# Side-chain edits in a minibinder against DNA polymerase III subunit chi

The target was DNA polymerase III subunit chi from Piscirickettsiaceae, or possibly one domain of it: MALAPTPANQDVLFYILPGDAPSDLDQFVLKLLNKIHRQGRQADLLLPDEATAQKFEERIWGLRPESFIPCSLNGDFKAPFQLYTQFPATPGNDVLINLNPAFEPMRAIEDGAYHRLIEILDQSPQRIELGRERWRQYKKLGLTPTSHKL

The starting binder was a helical protein of 92 residues: MAEEFERLQVEVKKLRKAAGKRLAENPELYKDIDEFFAKIDDREYEVYSKAATYKSGMSPEEFLEEVKDLDEEDKERVKKYIAFKKRLLKKQ

Predicted structure:
Amino acid sequence: MALAPTPANQDVLFYILPGDAPSDLDQFVLKLLNKIHRQGRQADLLLPDEATAQKFEERIWGLRPESFIPCSLNGDFKAPFQLYTQFPATPGNDVLINLNPAFEPMRAIEDGAYHRLIEILDQSPQRIELGRERWRQYKKLGLTPTSHKL
Amino acid sequence: MAEEFERLQVEVKKLRKAAGKRLAENPELYKDIDEFFAKIDDREYEVYSKAATYKSGMSPEEFLEEVKDLDEEDKERVKKYIAFKKRLLKKQ
Repeated sequence: MALAPTPANQDVLFYILPGDAPSDLDQFVLKLLNKIHRQGRQADLLLPDEATAQKFEERIWGLRPESFIPCSLNGDFKAPFQLYTQFPATPGNDVLINLNPAFEPMRAIEDGAYHRLIEILDQSPQRIELGRERWRQYKKLGLTPTSHKL
Repeated sequence: MAEEFERLQVEVKKLRKAAGKRLAENPELYKDIDEFFAKIDDREYEVYSKAATYKSGMSPEEFLEEVKDLDEEDKERVKKYIAFKKRLLKKQ
């Protein structure tokens, strides 16, 4: 019997950046992916649109000349990091990093996807409001979110 | 010279997706990456960094500043980097 994610064994982690600079958010995500990669783990990223996903894919590959962190767009090939703009039909079973404001967290929980859900927030008013709503939604679903203010 | 370096940087960018697929299926190839970078000097690393970090949003002024001090020897360095990426794609 395989261990599948459930509300009892999923965790939700919020990272809260101190400012609202888009470049700071991008740099933090890249740092987080490097950490996940060195741990031998996998992650799906849910991004707001195709242009953002393409820019992010370029930033991952262009970070340093020796950095060959494999990533794929929309499941194009098997890789430890997948970049999506819509919740995938075949979700991973480890980490989801959510950068898409339209994402409904209930979908990840109902599908039994992901052991860890990561929300990345900053100090922009829109992200603060969205973060409060998302926090309430996760608690309503039986999860206990934690946060790291950076 | 700037036009030629831009074409080489585009080639480096085109090889990224293929290299990523290769590495995802063959993680032992990270050893070859480590060996390649262990043997390069500071100038090679600087030139490869410029080639690897090409940004499509870079202004013409920014690009010219990036490449103004590159010479024919640096062009050969970028070609060595491209050759290495191609070798990763073919290694068994």

The site on the target comprised a helical stretch carrying Glu57, Glu58, Trp61 and Gly62, the following loop with Pro65, Glu66, Phe68 and Pro70, and the nearby His37 and Phe77. It thus mixed acidic groups with aromatic and proline rings. The binder faced it with helices 1, 2, 3 and 5. All structures and changes in binding described here were computed, and none was measured. Each design was made by editing the current lead, initially the starting binder, and was compared with that lead.

Design 1. Ile33 to Leu in helix 2, together with Tyr45 to Trp in helix 3, was predicted to bind worse. Ile33 had rested against the target's Phe68, while Tyr45 had lain against its Pro65 and Glu66 and formed a hydrogen bond to the latter. Leucine branches differently from isoleucine, and tryptophan is bulkier than tyrosine and lacks its hydroxyl. Either change might have spoiled the fit, but no reliable model of the complex emerged, and the two effects could not be separated.

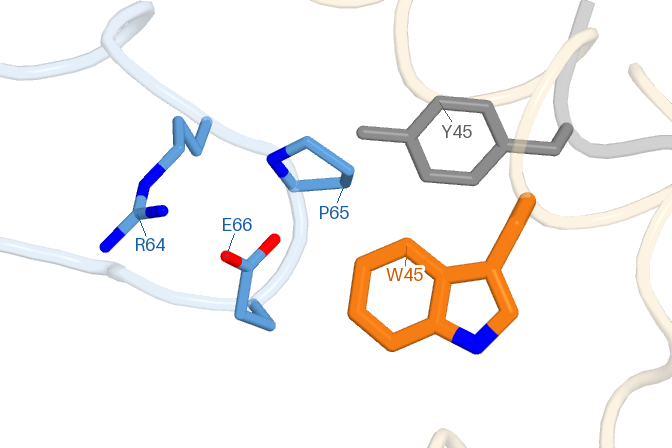
Tyr45 to Trp beside the target's Arg64, Pro65 and Glu66, with the old side chain in gray, the new one in orange and target residues in blue. Here and below, any dashes link polar atoms that lie close in one sampled model; the text follows the consensus of the predictions, so the two can differ.

Design 2. With Lys13 to Phe in helix 1, the binder was superior by the score. The lysine had lain along the target's Glu58 and formed a salt bridge with it. Phenylalanine gave up the charge pairing but kept the packing, and the binder's Tyr54 also came against Glu58. An exposed salt bridge often contributes little because water competes for both charges, so covering the glutamate's methylene groups with rings may have been worth more. This design became the current lead.

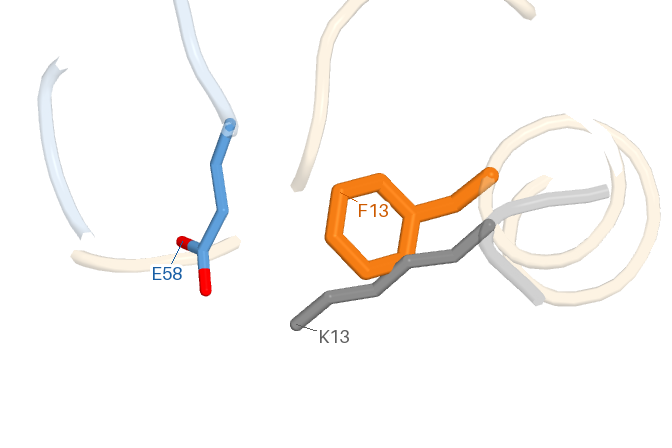
Lys13 to Phe, shown with the target's Glu58.

Design 3. Changing Ala24 to Leu in helix 1 made the design inferior by the score. Alanine had touched the target's Pro70 and Ala79, whereas leucine reached only Pro70. The target's Phe68 gained a contact with the binder's Arg16 but lost one with its Tyr30. The larger side chain may have nudged the binder out of a close fit, and alanine was retained.

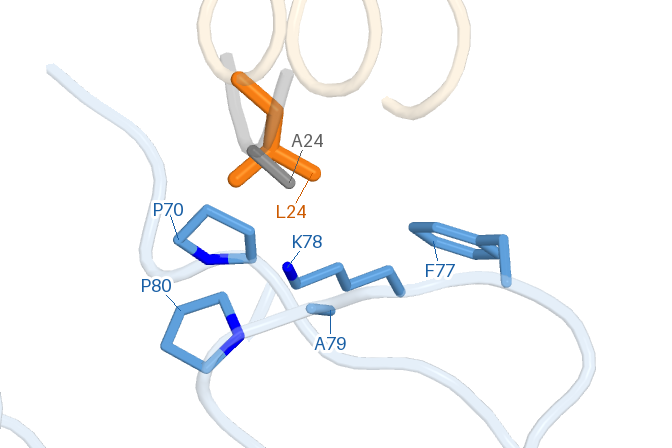
Ala24 to Leu beside the target's Pro70, Phe77 and Ala79.

Design 4. Lys17 to Glu, also in helix 1, was predicted to bind worse. In the starting binder this lysine had paired with the target's Asp76 and touched its Phe77, but in the current lead it had no persistent contact. The variant could not be placed with confidence, so contacts did not explain the result. Repulsion between the new glutamate and the acidic site was one possibility.

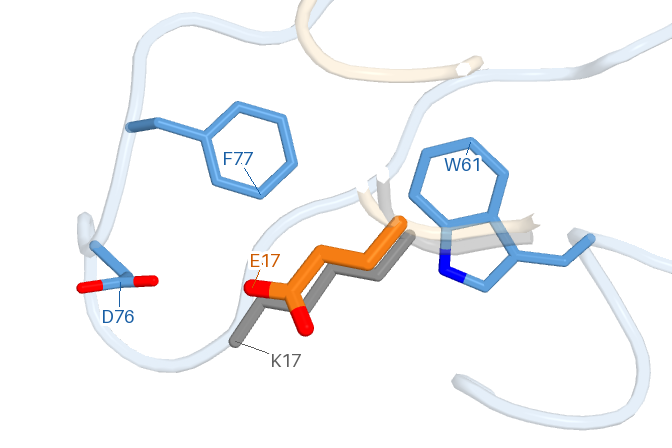
Lys17 to Glu, with the target's Trp61, Asp76 and Phe77.

Design 5. Combining Leu23 to Arg in helix 1 with Lys85 to Arg in helix 5 gave a design far inferior by the score. Both original residues had pressed against the target's Phe68, and the variant had no dependable binding mode. Putting a charge in place of leucine beside a nonpolar ring seemed the more disruptive change, since the other edit conserved charge, but neither was tested alone.

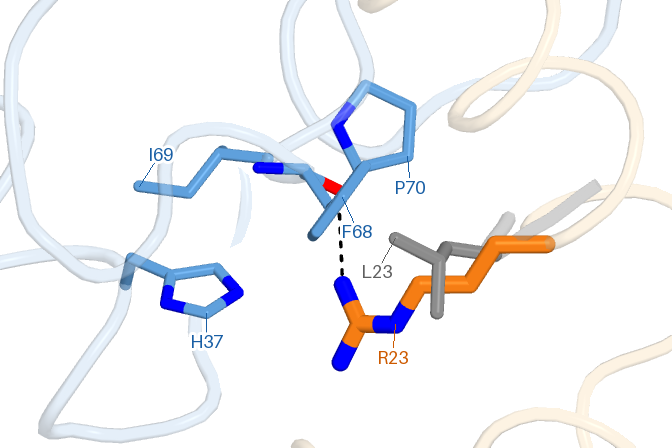
Leu23 to Arg near the target's His37, Phe68, Ile69 and Pro70.

Design 6. The pair Tyr45 to Gln and Tyr54 to Ile was predicted to bind worse. Tyr45 had covered the target's Pro65 and Glu66, and Tyr54, in a binder loop, had leaned on its Glu58. Glutamine can donate a hydrogen bond, but neither replacement offers a broad aromatic face. The arrangement of the new complex was uncertain, and the loss could not be assigned to either edit.

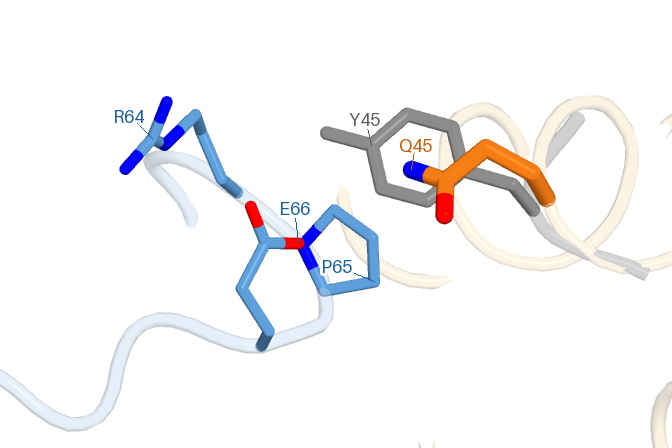
Tyr45 to Gln, shown with the target's Arg64, Pro65 and Glu66.

Design 7. Tyr45 to Val, made alone, was predicted to bind far worse. No convincing complex was obtained, but here the effect belonged to a single position. Valine is short, has no group that could hydrogen-bond to the target's Glu66, and is poorly suited to helices. Nonpolar character alone apparently could not replace a ring that spanned the target's Pro65 and ended in a hydroxyl.

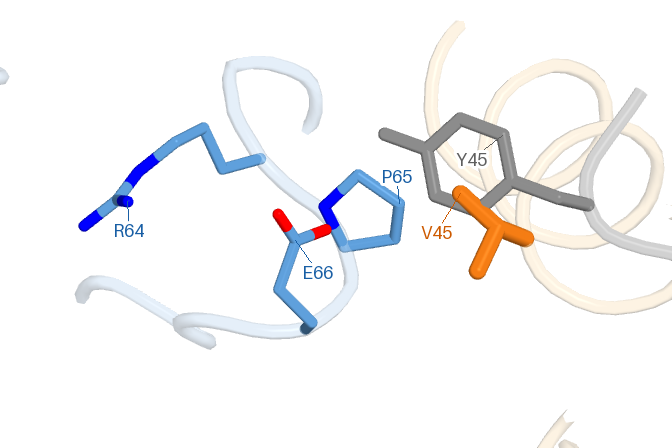
Tyr45 to Val next to the target's Arg64, Pro65 and Glu66.

Design 8. The design carrying Tyr45 to Arg was inferior by the score. Arginine could in principle have paired with the target's Glu66, but the modelling gave no trustworthy placement to support this. Taken with the tryptophan, glutamine and valine variants, the result suggested that the position depended on tyrosine's particular combination of a flat ring and a well-placed hydrogen-bond donor. The lead remained design 2.

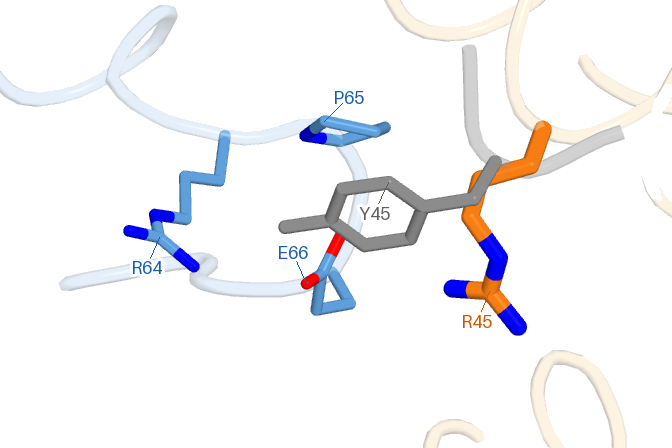
Tyr45 to Arg, with the target's Arg64, Pro65 and Glu66 alongside.

Design 9. After Leu88 to Tyr in helix 5, the binder was predicted to bind worse. Leucine had been one of several side chains surrounding the target's Phe68. Aromatic rings can pack well together, but tyrosine is longer, more rigid and polar at its tip, and it may not have fitted this shared space. That remained an inference, since the variant's position on the target was unresolved.

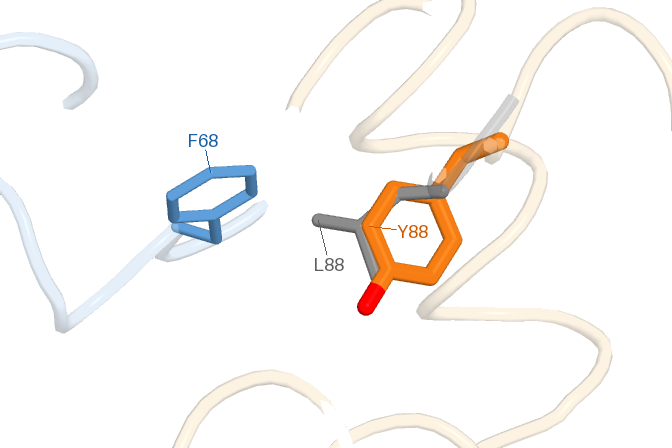
Leu88 to Tyr beside the target's Phe68.

Design 10. Arg16 to Phe in helix 1, accompanied by Ser49 to Trp in helix 3, was inferior by the score. In the current lead, Arg16 had formed a salt bridge with the target's Glu57 and lain against its Trp61, while Ser49 had touched its Pro65. Two bulky rings may have crowded the interface, particularly where tryptophan replaced the small serine. With no credible complex and no single edits to compare, the cause stayed open.

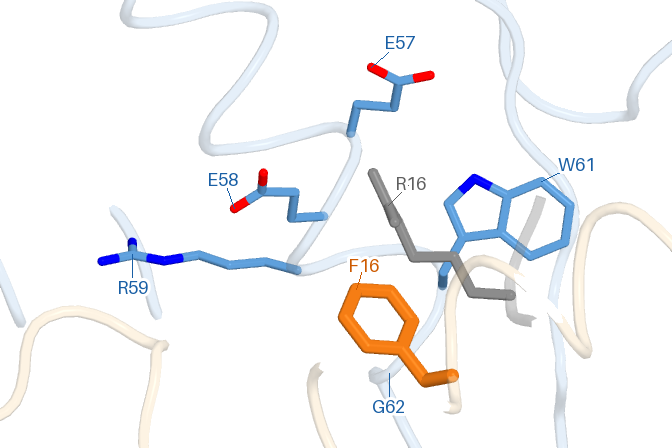
Arg16 to Phe among the target's Glu57, Glu58, Trp61 and Gly62.

Design 11. With Ala19 to Leu in helix 1, the design was predicted to bind far better. Alanine had reached only the target's Phe68, but leucine touched both Phe68 and Trp61, and the binder's Phe37 also came against Phe68. Contacts from the binder's Ala24, Ala52 and Tyr54 to the target's Pro70, Pro65 and Glu58, respectively, were lost. Filling the nonpolar space between two aromatic side chains probably outweighed those losses. This design became the current lead.

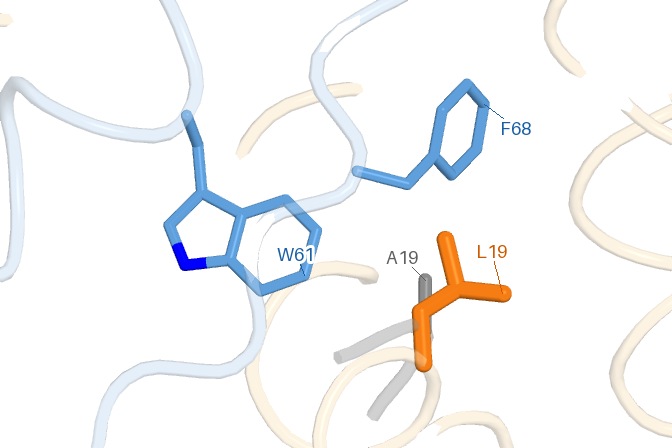
Ala19 to Leu, shown with the target's Trp61 and Phe68.

Design 12. Ala52 to Val in helix 3 left the score about the same. Alanine had only grazed the target's Trp61 and Gly62. Valine settled against its Gly62 and Pro65, and the binder's Ala24 regained contact with the target's Pro70. The added contacts brought no clear predicted benefit, for reasons the structure did not reveal, and the edit was not carried forward.

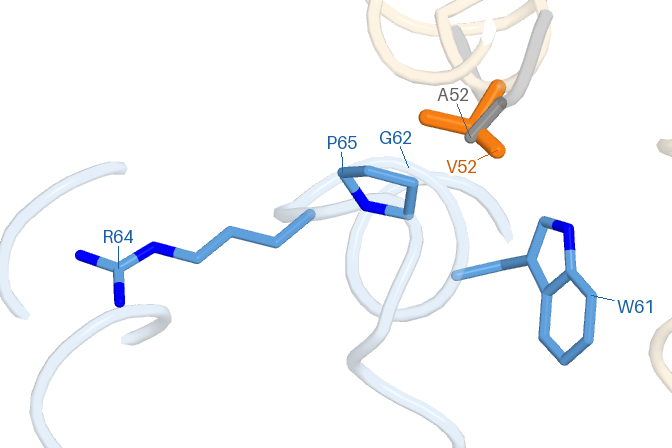
Ala52 to Val near the target's Trp61, Gly62 and Pro65.

Design 13. Arg16 to Lys was far inferior by the score. Lysine kept the positive charge and still touched the target's Trp61, but the salt bridge to its Glu57 disappeared, as did the contact between the binder's Leu19 and Trp61. Charge alone was therefore insufficient. The slender, flexible lysine may have failed both to engage Glu57 and to support the neighboring packing.

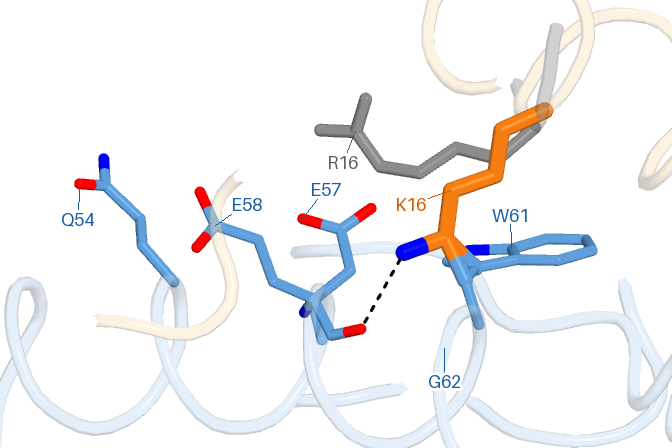
Arg16 to Lys, with the target's Glu57, Glu58 and Trp61.

Design 14. Two edits in helix 1, Lys21 to Arg and Ala24 to Arg, produced a design predicted to bind far worse. Lys21 had rested on the target's Phe77, and Ala24 had sat just at the edge of contact with its Pro70 and residues 78 to 80. The variant could not be positioned reliably. Crowding at position 24 would agree with the earlier leucine result, although a contribution from position 21 could not be excluded.

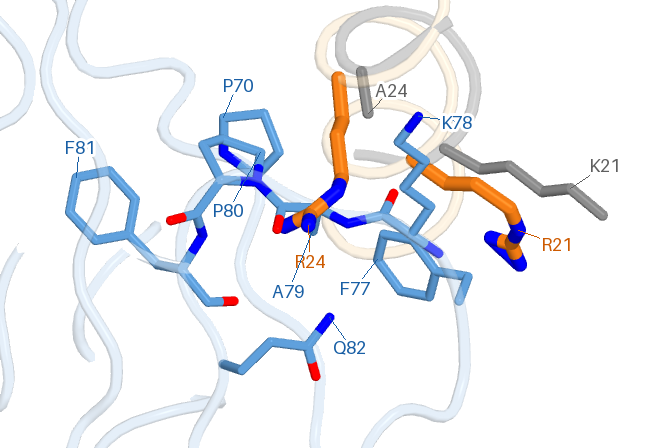
Ala24 to Arg and Lys21 to Arg, laid onto the earlier design's pose near the target's Pro70, Phe77, Lys78, Ala79 and Pro80.

Design 15. Phe37 to Tyr in helix 2 made the binder far inferior by the score. The phenylalanine had fitted against the target's Pro65, Glu66 and Phe68. The edit added only a hydroxyl, yet no well-defined complex remained. In a snug position, such a group can clash or be stripped of water without finding a hydrogen-bond partner, and either might have happened here.

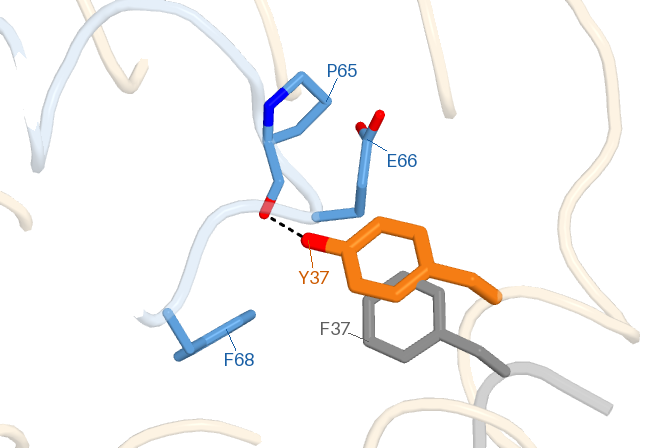
Phe37 to Tyr beside the target's Pro65, Glu66 and Phe68.

Design 16. Arg16 to Ile, combined with Ser49 to Thr, was predicted to bind better. Isoleucine packed against the target's Glu57 and Trp61 without a salt bridge, and threonine kept serine's contact with its Pro65. The binder's Ala24 and Tyr30 gained contacts with the target's Phe77 and Pro70, respectively. Neither edit could be credited alone, but the salt bridge was dispensable in this pairing. Compared with designs 10 and 13, the result suggested that fit mattered more than charge at position 16. This design became the current lead.

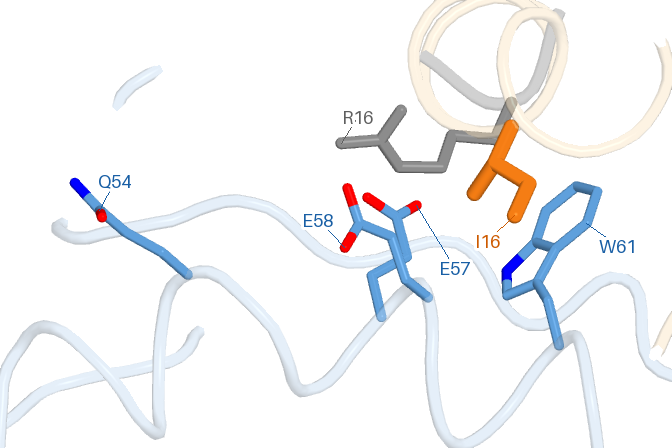
Arg16 to Ile, shown with the target's Gln54, Glu57, Glu58 and Trp61.

Design 17. The design with Tyr30 to Arg in helix 2 was predicted to bind far worse. Tyrosine had contacted the target's His37, Phe68 and Pro70 and formed a hydrogen bond to the backbone of Phe68. How the variant would sit was unclear. A flexible, charged arginine was probably a poor substitute for a rigid ring that both packed among these residues and held a hydroxyl in place. The edit was not kept.

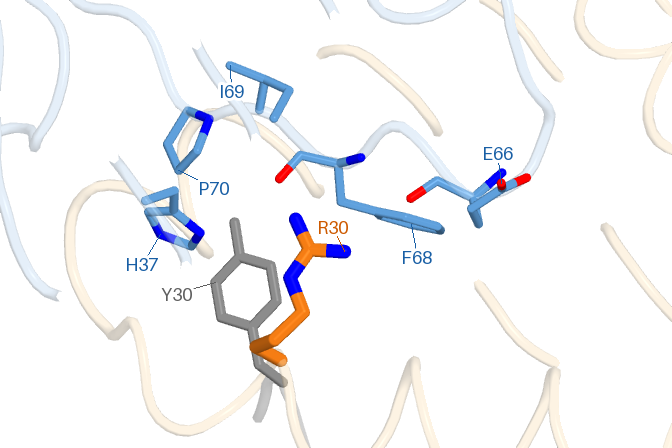
Tyr30 to Arg, laid onto the earlier design's pose near the target's His37, Phe68 and Pro70.

The best design overall was design 16, which carried Lys13 to Phe, Arg16 to Ile, Ala19 to Leu and Ser49 to Thr. It was predicted to bind far better than the starting binder, and its interface was modelled with confidence, including a hydrogen bond from the binder's Thr53 to the backbone of the target's Gly62.

Its sequence was: MAEEFERLQVEVFKLIKALGKRLAENPELYKDIDEFFAKIDDREYEVYTKAATYKSGMSPEEFLEEVKDLDEEDKERVKKYIAFKKRLLKKQ

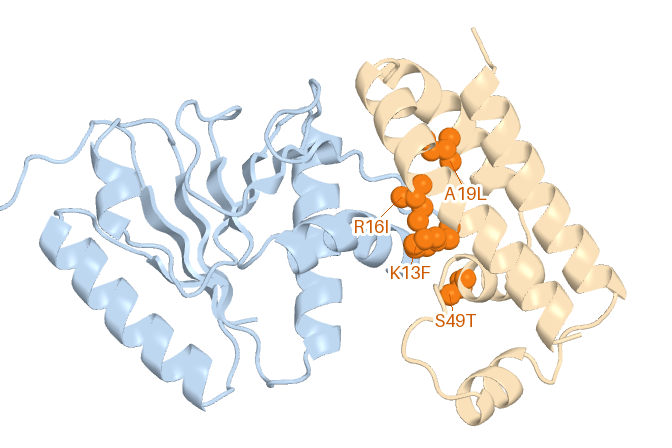
The final complex, with the target in pale blue, the binder in pale orange and the side chains that differ from the start as orange spheres.

The predictions favored a binder that enclosed the target's Phe68 in closely fitted, largely nonpolar surface. The binder's Leu19, Leu23, Tyr30, Ile33, Phe37, Lys85 and Leu88 supplied it, and leucine at 19, which also reached the target's Trp61, gave the one large gain. The target's Pro65 was covered by the binder's Phe37, Tyr45, Tyr48, Thr49 and Tyr81. Tyrosine was preferred at 30 and 45, where it combined packing with a hydrogen bond. Along the target's Glu57 and Glu58, the predictions favored nonpolar packing over the earlier salt bridges, with phenylalanine at binder position 13 and isoleucine at 16, the latter tested only alongside threonine at 49.

On the binder, the predictions argued against a larger side chain at 24, tyrosine at 37 or 88, lysine at 16, glutamate at 17 and any of the tested replacements for Tyr30 or Tyr45. Arginine at 23 and tryptophan at 49 were also suspect, though each was tried only with a second edit.